Substitutions in a minibinder against an ArsR-type helix-turn-helix protein

The target is an HTH arsR-type domain-containing protein from unclassified Candidatus Peregrinibacteria, possibly a single domain of it.

Target sequence: MNILKRLFTSSARVKLMQLFLMNPDNEYFVRELTRVLNEQINSIRREVDNLKKIGLLTSRAKNRKKYFKLNASCLIYEELKNLFLKTMDAKDALIRKLSKLGEIEFILMSGVFLKKESPVDLLIVGTVDHSVIESFLDKEVDSRNPIRFSVMSKQDFLYRVDCNDMFVTKLLKDKSNIVGINKLTKQLSQFIS

Starting binder sequence: NHYEELRNEAFKLYAIKSLFQGLDGKISADEAMRIFEDIRRRSKNKHVLEIAQFAYDIIKKNQ

The predicted pose of the binder on its target:
Amino acid sequence: MNILKRLFTSSARVKLMQLFLMNPDNEYFVRELTRVLNEQINSIRREVDNLKKIGLLTSRAKNRKKYFKLNASCLIYEELKNLFLKTMDAKDALIRKLSKLGEIEFILMSGVFLKKESPVDLLIVGTVDHSVIESFLDKEVDSRNPIRFSVMSKQDFLYRVDCNDMFVTKLLKDKSNIVGINKLTKQLSQFIS
Amino acid sequence: NHYEELRNEAFKLYAIKSLFQGLDGKISADEAMRIFEDIRRRSKNKHVLEIAQFAYDIIKKNQ
């Protein structure tokens, strides 16, 4: 039973809270949120307004758009953050298990794990056998559809970063994605702002 | 004291749950505010009292 759905009855609300609580420095406008979270615009509008009413989100005008951001001064911020972090323990366990399957330099989590649209669910950079990852995910993750993942070497990944490869660049620039392992922080500093 | 910590966490979660239920119309504003008042009567923990008052004020403002 998903405790978050029992406490918060809206899928859009849960997705919004997870996004903002896990990315406290990021700002988003409504149409961006509908795309990132795969929710209808009226649901997003309603739920960001609800989160503003409790002070969890603030908004400001920027470039003729209304941007929303987490308000870390909200009195219930720490309670909500801790609640959502408890649900992420399973994701951390998965990442740690993945890291034992080879010499892993970088892991990015998106797609089904975050309930959002993405080219892949996992990006894995390092020295690891594709079939080993596939067998592990089939056993460990209970999903209706196979987990979509990409595996590439450190050298290939960094080459694609240098060449502005569309696939890699889109994943790295999407601030809603979660980085589980990052041994490449120096090389990726242009995507951390 | 581990028992007191668990009790305080339960009060905080109950207040947060009741706040969202009140905002969603799952319980009335009056019922939500009575829950927060009950929490304030039953707890001596400062943070619990602050969260209950915070939730009360939000429901009252959004009636």
């Amino acid at each position: 039973m998903n405790i978050l759905k029992r406490l918060f009855t809206s899928s859009a609300r849960v997705k919004l809270m997870q996004l903002f609580l896990m990315n406290p420095d990021n700002e988003y406008f409504v149409r961006e949120l509908t795309r990132v979270l795969n929710e209808q615009i009226n649901s997003i509008r309603r739920e960001v307004d609800n989160l503003k009413k409790i002070g969890l989100l603030t908004s400001r005008a920027k470039n003729r758009k209304k941007y929303f951001k987490l308000n870390a001064s909200c009195l219930i911020y720490e309670e909500l953050k801790n609640l959502f972090l408890k649900t992420m323990d399973a994701k951390d366990a998965l990442i740690r298990k993945l890291s034992k399957l080879g010499e892993i330099e970088f892991i990015l989590m998106s797609g089904v794990f975050l309930k959002k649209e993405s080219p892949v669910d996992l990006l894995i950079v390092g020295t690891v056998d594709h079939s080993v990852i596939e067998s592990f995910l089939d056993k460990e993750v209970d999903s209706r559809n196979p987990i979509r993942f990409s595996v590439m070497s450190k050298q290939d990944f960094l080459y694609r970063v240098d060449c502005n490869d569309m696939f890699v660049t889109k994943l790295l620039k999407d601030k809603s994605n979660i980085v589980g392992i990052n041994k490449l922080t120096k090389q990726l500093s242009q995507f951390i702002s | 004291n581990h028992y007191e910590e668990l009790r305080n966490e339960a009060f905080k979660l109950y207040a947060i749950k009741s706040l969202f239920q009140g905002l969603d119309g799952k319980i009335s504003a009056d019922e939500a505010m009575r829950i927060f008042e009950d929490i304030r009567r039953r707890s001596k923990n400062k943070h619990v009292l602050e969260i209950a008052q915070f939730a009360y004020d939000i429901i009252k403002k959004n009636q």

All structures and binding effects here are computed rather than measured, and may be mistaken.

Design 1. Following I51W, the binder is predicted to bind the target more weakly. Ile51, in the binder's third helix, rests against the target's Leu75, Ile76 and Glu79. Tryptophan keeps the contacts with Ile76 and Glu79 but loses Leu75. Elsewhere, binder Ile16 reaches target Phe8, while binder Asp24 comes close to the like charge of target Glu47. The large, rigid indole probably fits this spot less well than isoleucine does. The starting binder remains the template, the best design so far and the one on which the next is built.

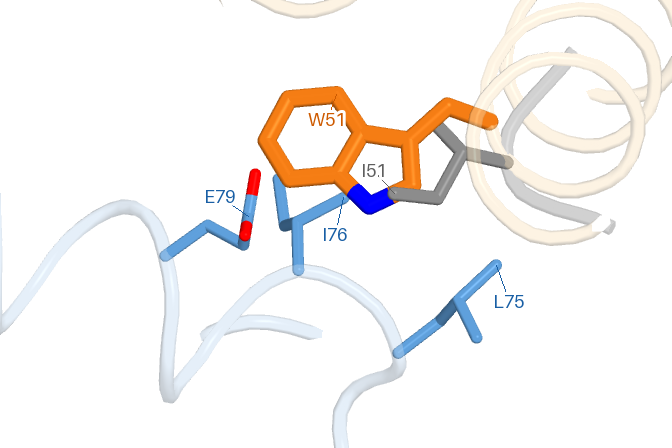
I51W beside target Leu75, Ile76 and Glu79, with the old side chain in gray, the new one in orange and the target's residues in blue. Throughout, dashed lines are the polar contacts of just the one model drawn; some don't hold up in repeat predictions, and the text doesn't count them.

Design 2. All told, the K12E variant binds the target more weakly in the model. Lys12, in the binder's first helix, forms a salt bridge with target Glu79. Glutamate replaces that attraction with two negative charges side by side, the likely source of the loss. A new salt bridge from binder Glu9 to target Lys86 does not make up for it, and binder Ile51 also slips off target Leu75. The template keeps Lys12.

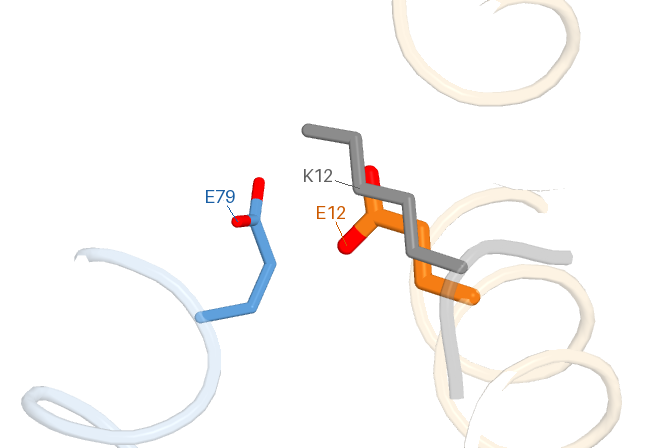
K12E next to target Glu79.

Design 3. With D24Q, the predicted association with the target deteriorates sharply. Asp24, in the binder's first helix, pairs with the positive charge of target Arg13. Glutamine can still form hydrogen bonds, but it is longer and neutral, so it cannot form a salt bridge. The variant has no reliable modelled placement on the target, and its contacts cannot be read. The size of the loss suggests that this charge pair helps hold the binder in position. Asp24 stays.

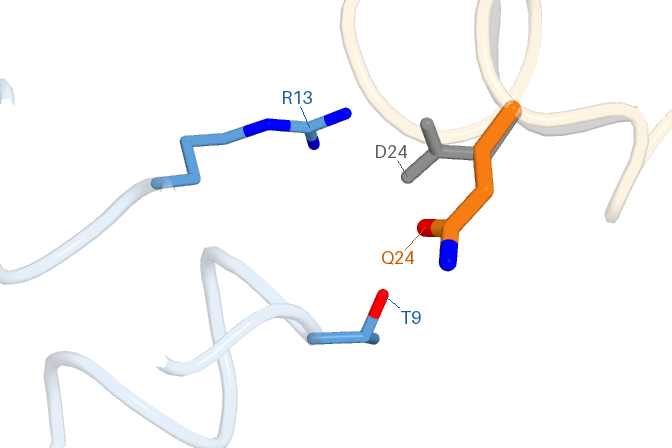
D24Q, with the variant laid onto the earlier design's pose, near target Thr9 and Arg13.

Design 4. Following I16M and F54E together, the binder is expected to bind much more weakly. In the template, Ile16 of the first helix touches target Ile76 and Glu79, and Phe54 of the third helix covers target Leu75 and Ile76. The model cannot settle on a bound arrangement for the variant. Placing a carboxylate against a nonpolar patch is generally costly, and flexible methionine may fill space differently from branched isoleucine. Either could contribute, and this design cannot separate them. Neither is kept.

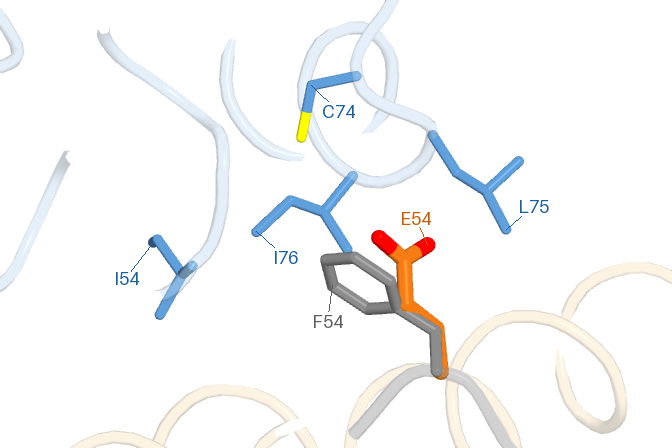
F54E among target Ile54, Cys74, Leu75 and Ile76.

Design 5. All told, the variant with H47R and F54Y is predicted to bind the target more strongly. Both positions lie in the binder's third helix. His47 makes a hydrogen bond to target Glu79, whereas arginine forms a salt bridge with it and also hydrogen bonds to the backbone of target Leu75. Tyr54 retains the ring's contacts with target Leu75 and Ile76 and adds a hydrogen bond to the backbone of target Ile54. Binder Leu13 and Phe20 pick up target Leu83 and Met17, respectively, while binder Ile51 loses Leu75. A long, positive side chain plausibly suits the acidic Glu79, but the gain here belongs to the pair. Both substitutions enter the template.

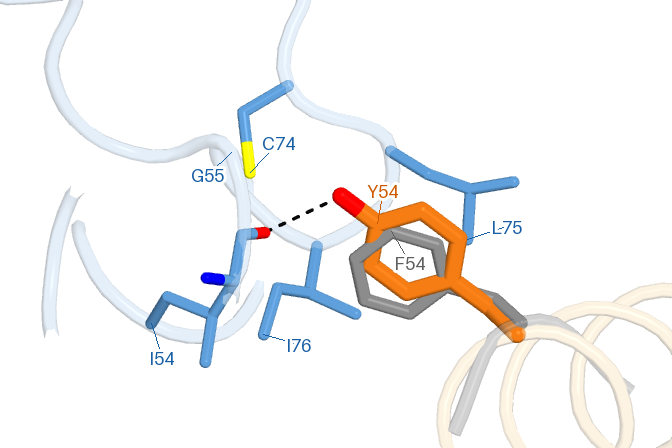
F54Y with target Ile54, Gly55, Cys74, Leu75 and Ile76.

Design 6. With K12Y, the modelled association with the target improves. Binder position 12 gives up its salt bridge to target Glu79 and lays an aromatic ring against that residue instead. Arg47 of the binder now supplies a positive partner for Glu79, so the lysine's charge may be dispensable and a broad contact surface more useful. The salt bridge between binder Glu9 and target Lys86 appears again, but it also accompanied K12E and so is no guarantee of a gain. Tyr12 joins the template.

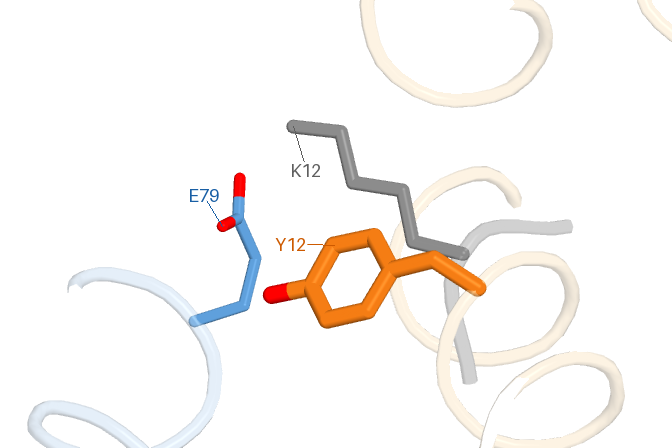
K12Y alongside target Glu79.

Design 7. Following K17L, the binder is computed to bind the target more weakly. Lys17, in the first helix, leans on target Leu7, a contact that the hydrocarbon part of a lysine can make well. Leucine touches both Leu7 and Phe8 of the target, and binder Lys26 reaches target Thr9. However, the neighboring binder Ile16 loses its hold on target Phe8 and Leu80. The new contacts may come at the expense of more valuable ones next door. The template retains Lys17.

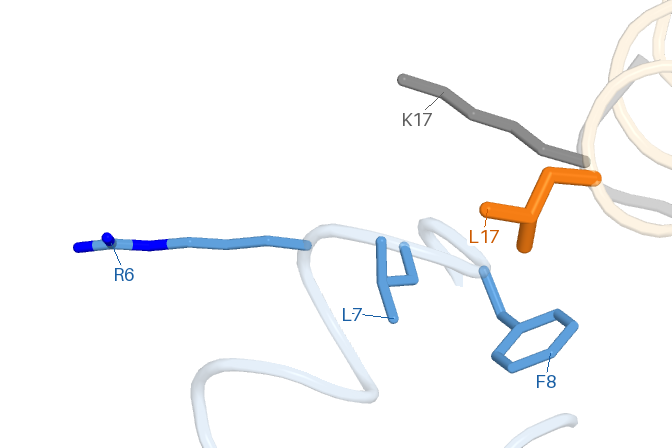
K17L near target Arg6, Leu7 and Phe8.

Design 8. All told, the E50Q variant binds the target about as well as the template in the prediction. Glu50, in the binder's third helix, only grazes target Leu75, and glutamine does the same. Removing the charge at a position so loosely engaged appears to matter little. With no clear gain, the template keeps Glu50.

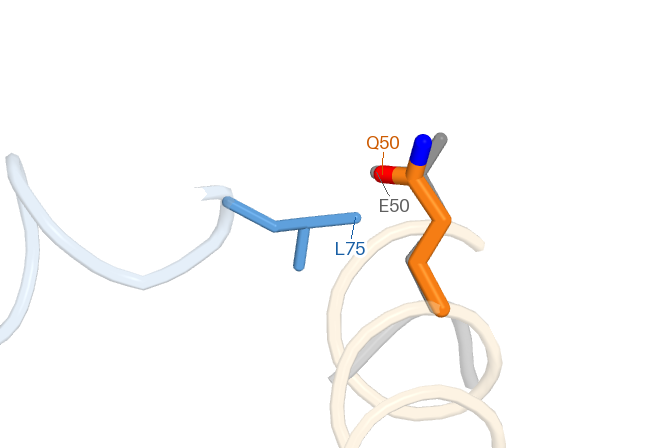
E50Q beside target Leu75.

Design 9. With L13Y, the computed association with the target deteriorates. Leu13, in the binder's first helix, makes light contact with target Leu7 and Leu83. Tyrosine sits more firmly against Leu83 but no longer reaches Leu7. The contacts do not clearly explain the decline, although a smaller aliphatic side chain may sit more comfortably between the two leucines. Leu13 stays.

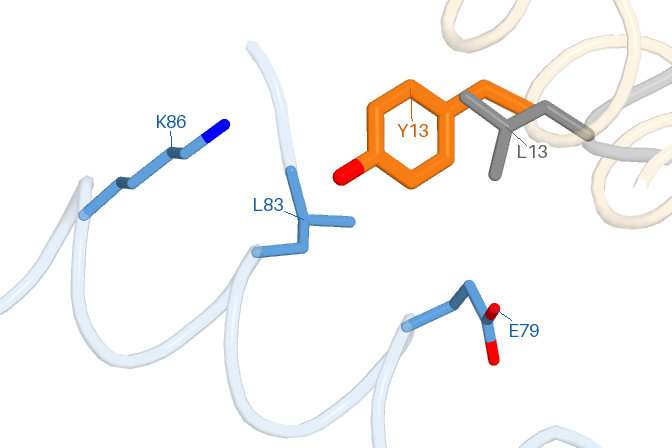
L13Y with target Glu79, Leu83 and Lys86.

Design 10. Following Y54F, which restores the original residue, the binder is predicted to bind more strongly. Without the hydroxyl, binder position 54 loses its hydrogen bond to the backbone of target Ile54. The ring now nestles against that residue as well as target Leu75 and Ile76. This patch seems to prefer a wholly nonpolar ring, perhaps because the hydrogen bond does not repay the cost of taking the hydroxyl out of water. The result also suggests that H47R drove the gain in design 5. The template now has Phe54 together with Tyr12 and Arg47.

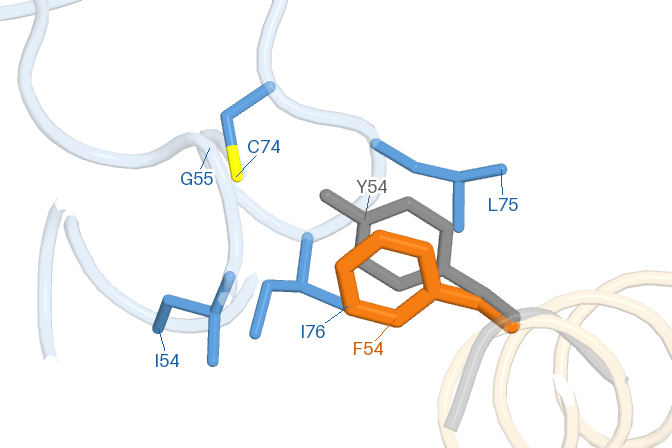
Y54F among target Ile54, Gly55, Cys74, Leu75 and Ile76.

Design 11. All told, the R47M variant is expected to bind the target far more weakly. Methionine is long and flexible like arginine, but it can provide neither the salt bridge to target Glu79 nor the hydrogen bond to the backbone of target Leu75. No trustworthy bound structure emerges for the variant. Length alone appears insufficient at binder position 47, where the polar, charged tip is probably what counts. Arg47 is retained.

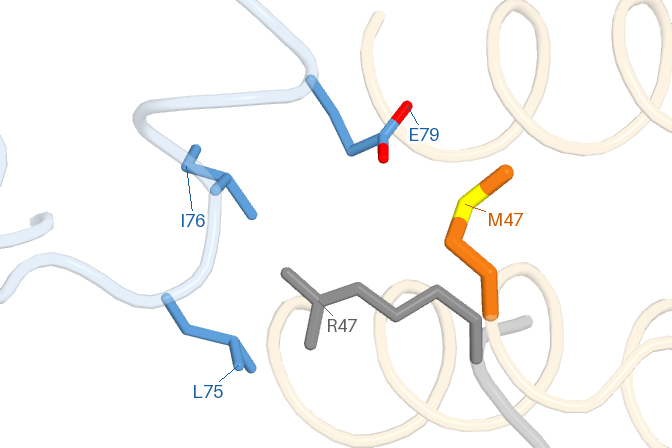
R47M near target Leu75, Ile76 and Glu79.

Design 12. With I51W, now made in the template carrying Tyr12 and Arg47, the predicted association deteriorates greatly. Like isoleucine, tryptophan contacts target Ile76 and Glu79, and it even adds a hydrogen bond to Glu79. Yet in the binder's first helix, Ile16 loses target Ile76 and Leu19 loses target Ile54. A plausible reading is that the bulky ring keeps that helix from seating properly, which outweighs the local gain. The template keeps Ile51.

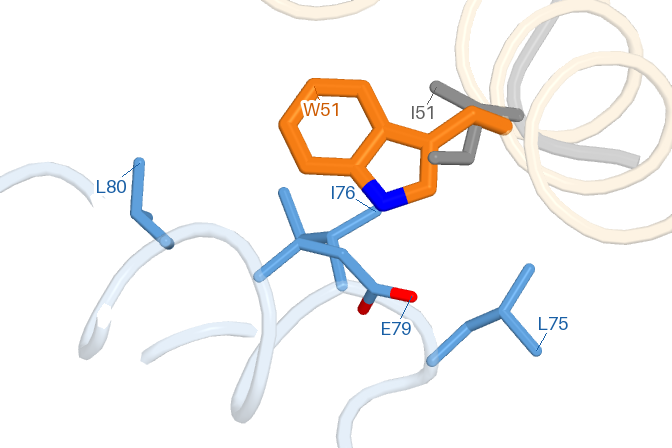
I51W with target Leu75, Ile76, Glu79 and Leu80.

Design 13. Following E9Q and D24R, the binder binds much more weakly in the model. Both positions are in the first helix, where Glu9 forms a salt bridge with target Lys86 and Asp24 forms one with target Arg13. Asp24 also lies near target Glu47, so reversing its charge could in principle relieve a repulsion. But the substitutions remove both acidic partners and would bring an arginine up to target Arg13, and the variant's position on the target becomes uncertain. The outcome agrees with D24Q, though the share due to each substitution is unknown. Neither is carried forward.

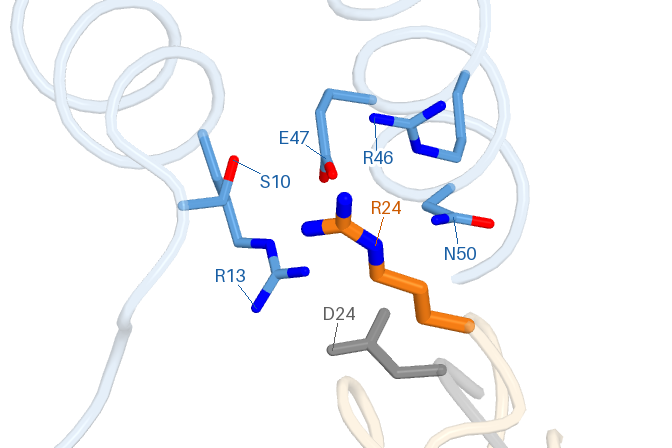
D24R among target Ser10, Arg13, Arg46, Glu47 and Asn50.

Design 14. All told, the variant with I58W and N62Y is predicted to bind about as well as the template. Near the end of the binder's third helix, Ile58 touches target Ile54 and Asn62 touches target Lys53. Trp58 spans both target residues and hydrogen bonds to the backbone of Lys53, while Tyr62 finds no lasting contact. Binder Phe20 gains target Met17, binder Leu23 gains target Asn50 and Ile54, and binder Asp24 is no longer close to target Glu47. Against this, binder Phe54 loses target Ile54. The gains and losses may simply cancel, and the template is unchanged.

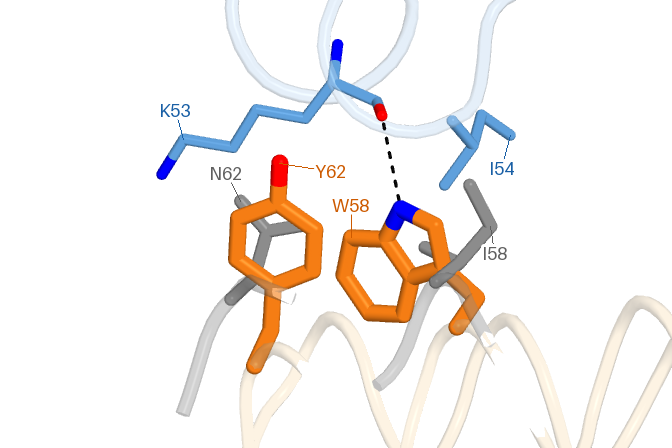
I58W and N62Y beside target Lys53 and Ile54.

Design 15. With I51V, the modelled association with the target deteriorates markedly. Valine is one methylene group shorter than isoleucine, and at binder position 51 it still touches target Ile76 but falls short of Glu79. That is a small change for so large an effect, and the contacts may not tell the whole story. Taken with the tryptophan designs, it suggests a close size requirement at this position. Ile51 stays.

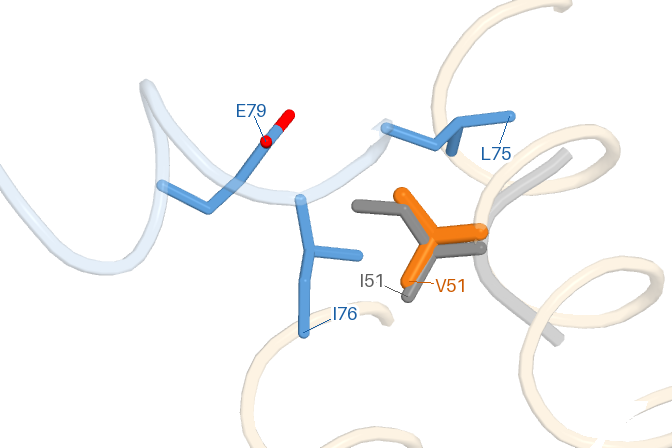
I51V near target Leu75, Ile76 and Glu79.

The best design overall is design 10, which differs from the starting binder by K12Y and H47R. It is predicted to bind far more strongly than the start, and its interface is modelled with confidence.

Final binder sequence: NHYEELRNEAFYLYAIKSLFQGLDGKISADEAMRIFEDIRRRSKNKRVLEIAQFAYDIIKKNQ

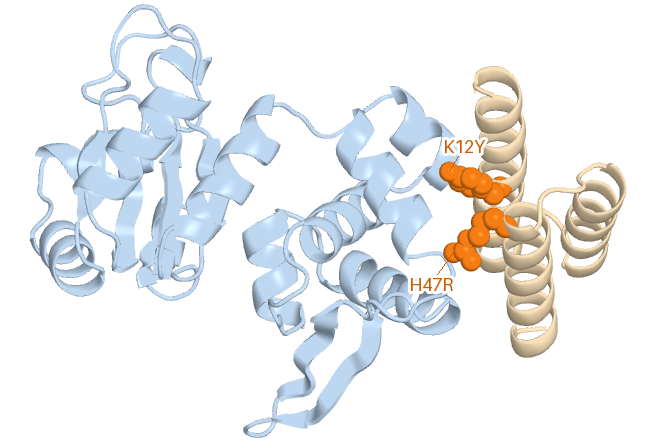
The whole final complex, with the target in pale blue, the binder in pale orange and the side chains that differ from the start as orange spheres.

Against this target, the predictions favor a closely fitted nonpolar surface on the binder's first and third helices. Binder Phe54 covers target Ile54, Leu75 and Ile76, and does better without a hydroxyl. Ile51 fits against target Ile76 and Glu79 better than either the larger or the smaller residue tried. Binder Ile16 meets target Phe8, Ile76 and Leu80, and binder Phe20 meets target Phe8, Arg13, Leu51 and Ile54. These last two look central, although neither was varied alone.

Around that surface, the predictions favor well-placed charges: arginine at binder position 47 for target Glu79 and the Leu75 backbone, and aspartate at position 24 for target Arg13. With Arg47 present, tyrosine is preferred to lysine at position 12. Binder Glu9 pairs with target Lys86, though its own contribution is untested. Binder position 50 tolerates glutamine, and positions 58 and 62 together accept aromatic residues without clear benefit. The predictions argue against an acid facing target Glu79, against removing the charge at binder position 24 or 47, and against tyrosine at 13 or leucine at 17. Above all, they favor added contacts only when the neighboring ones stay in place.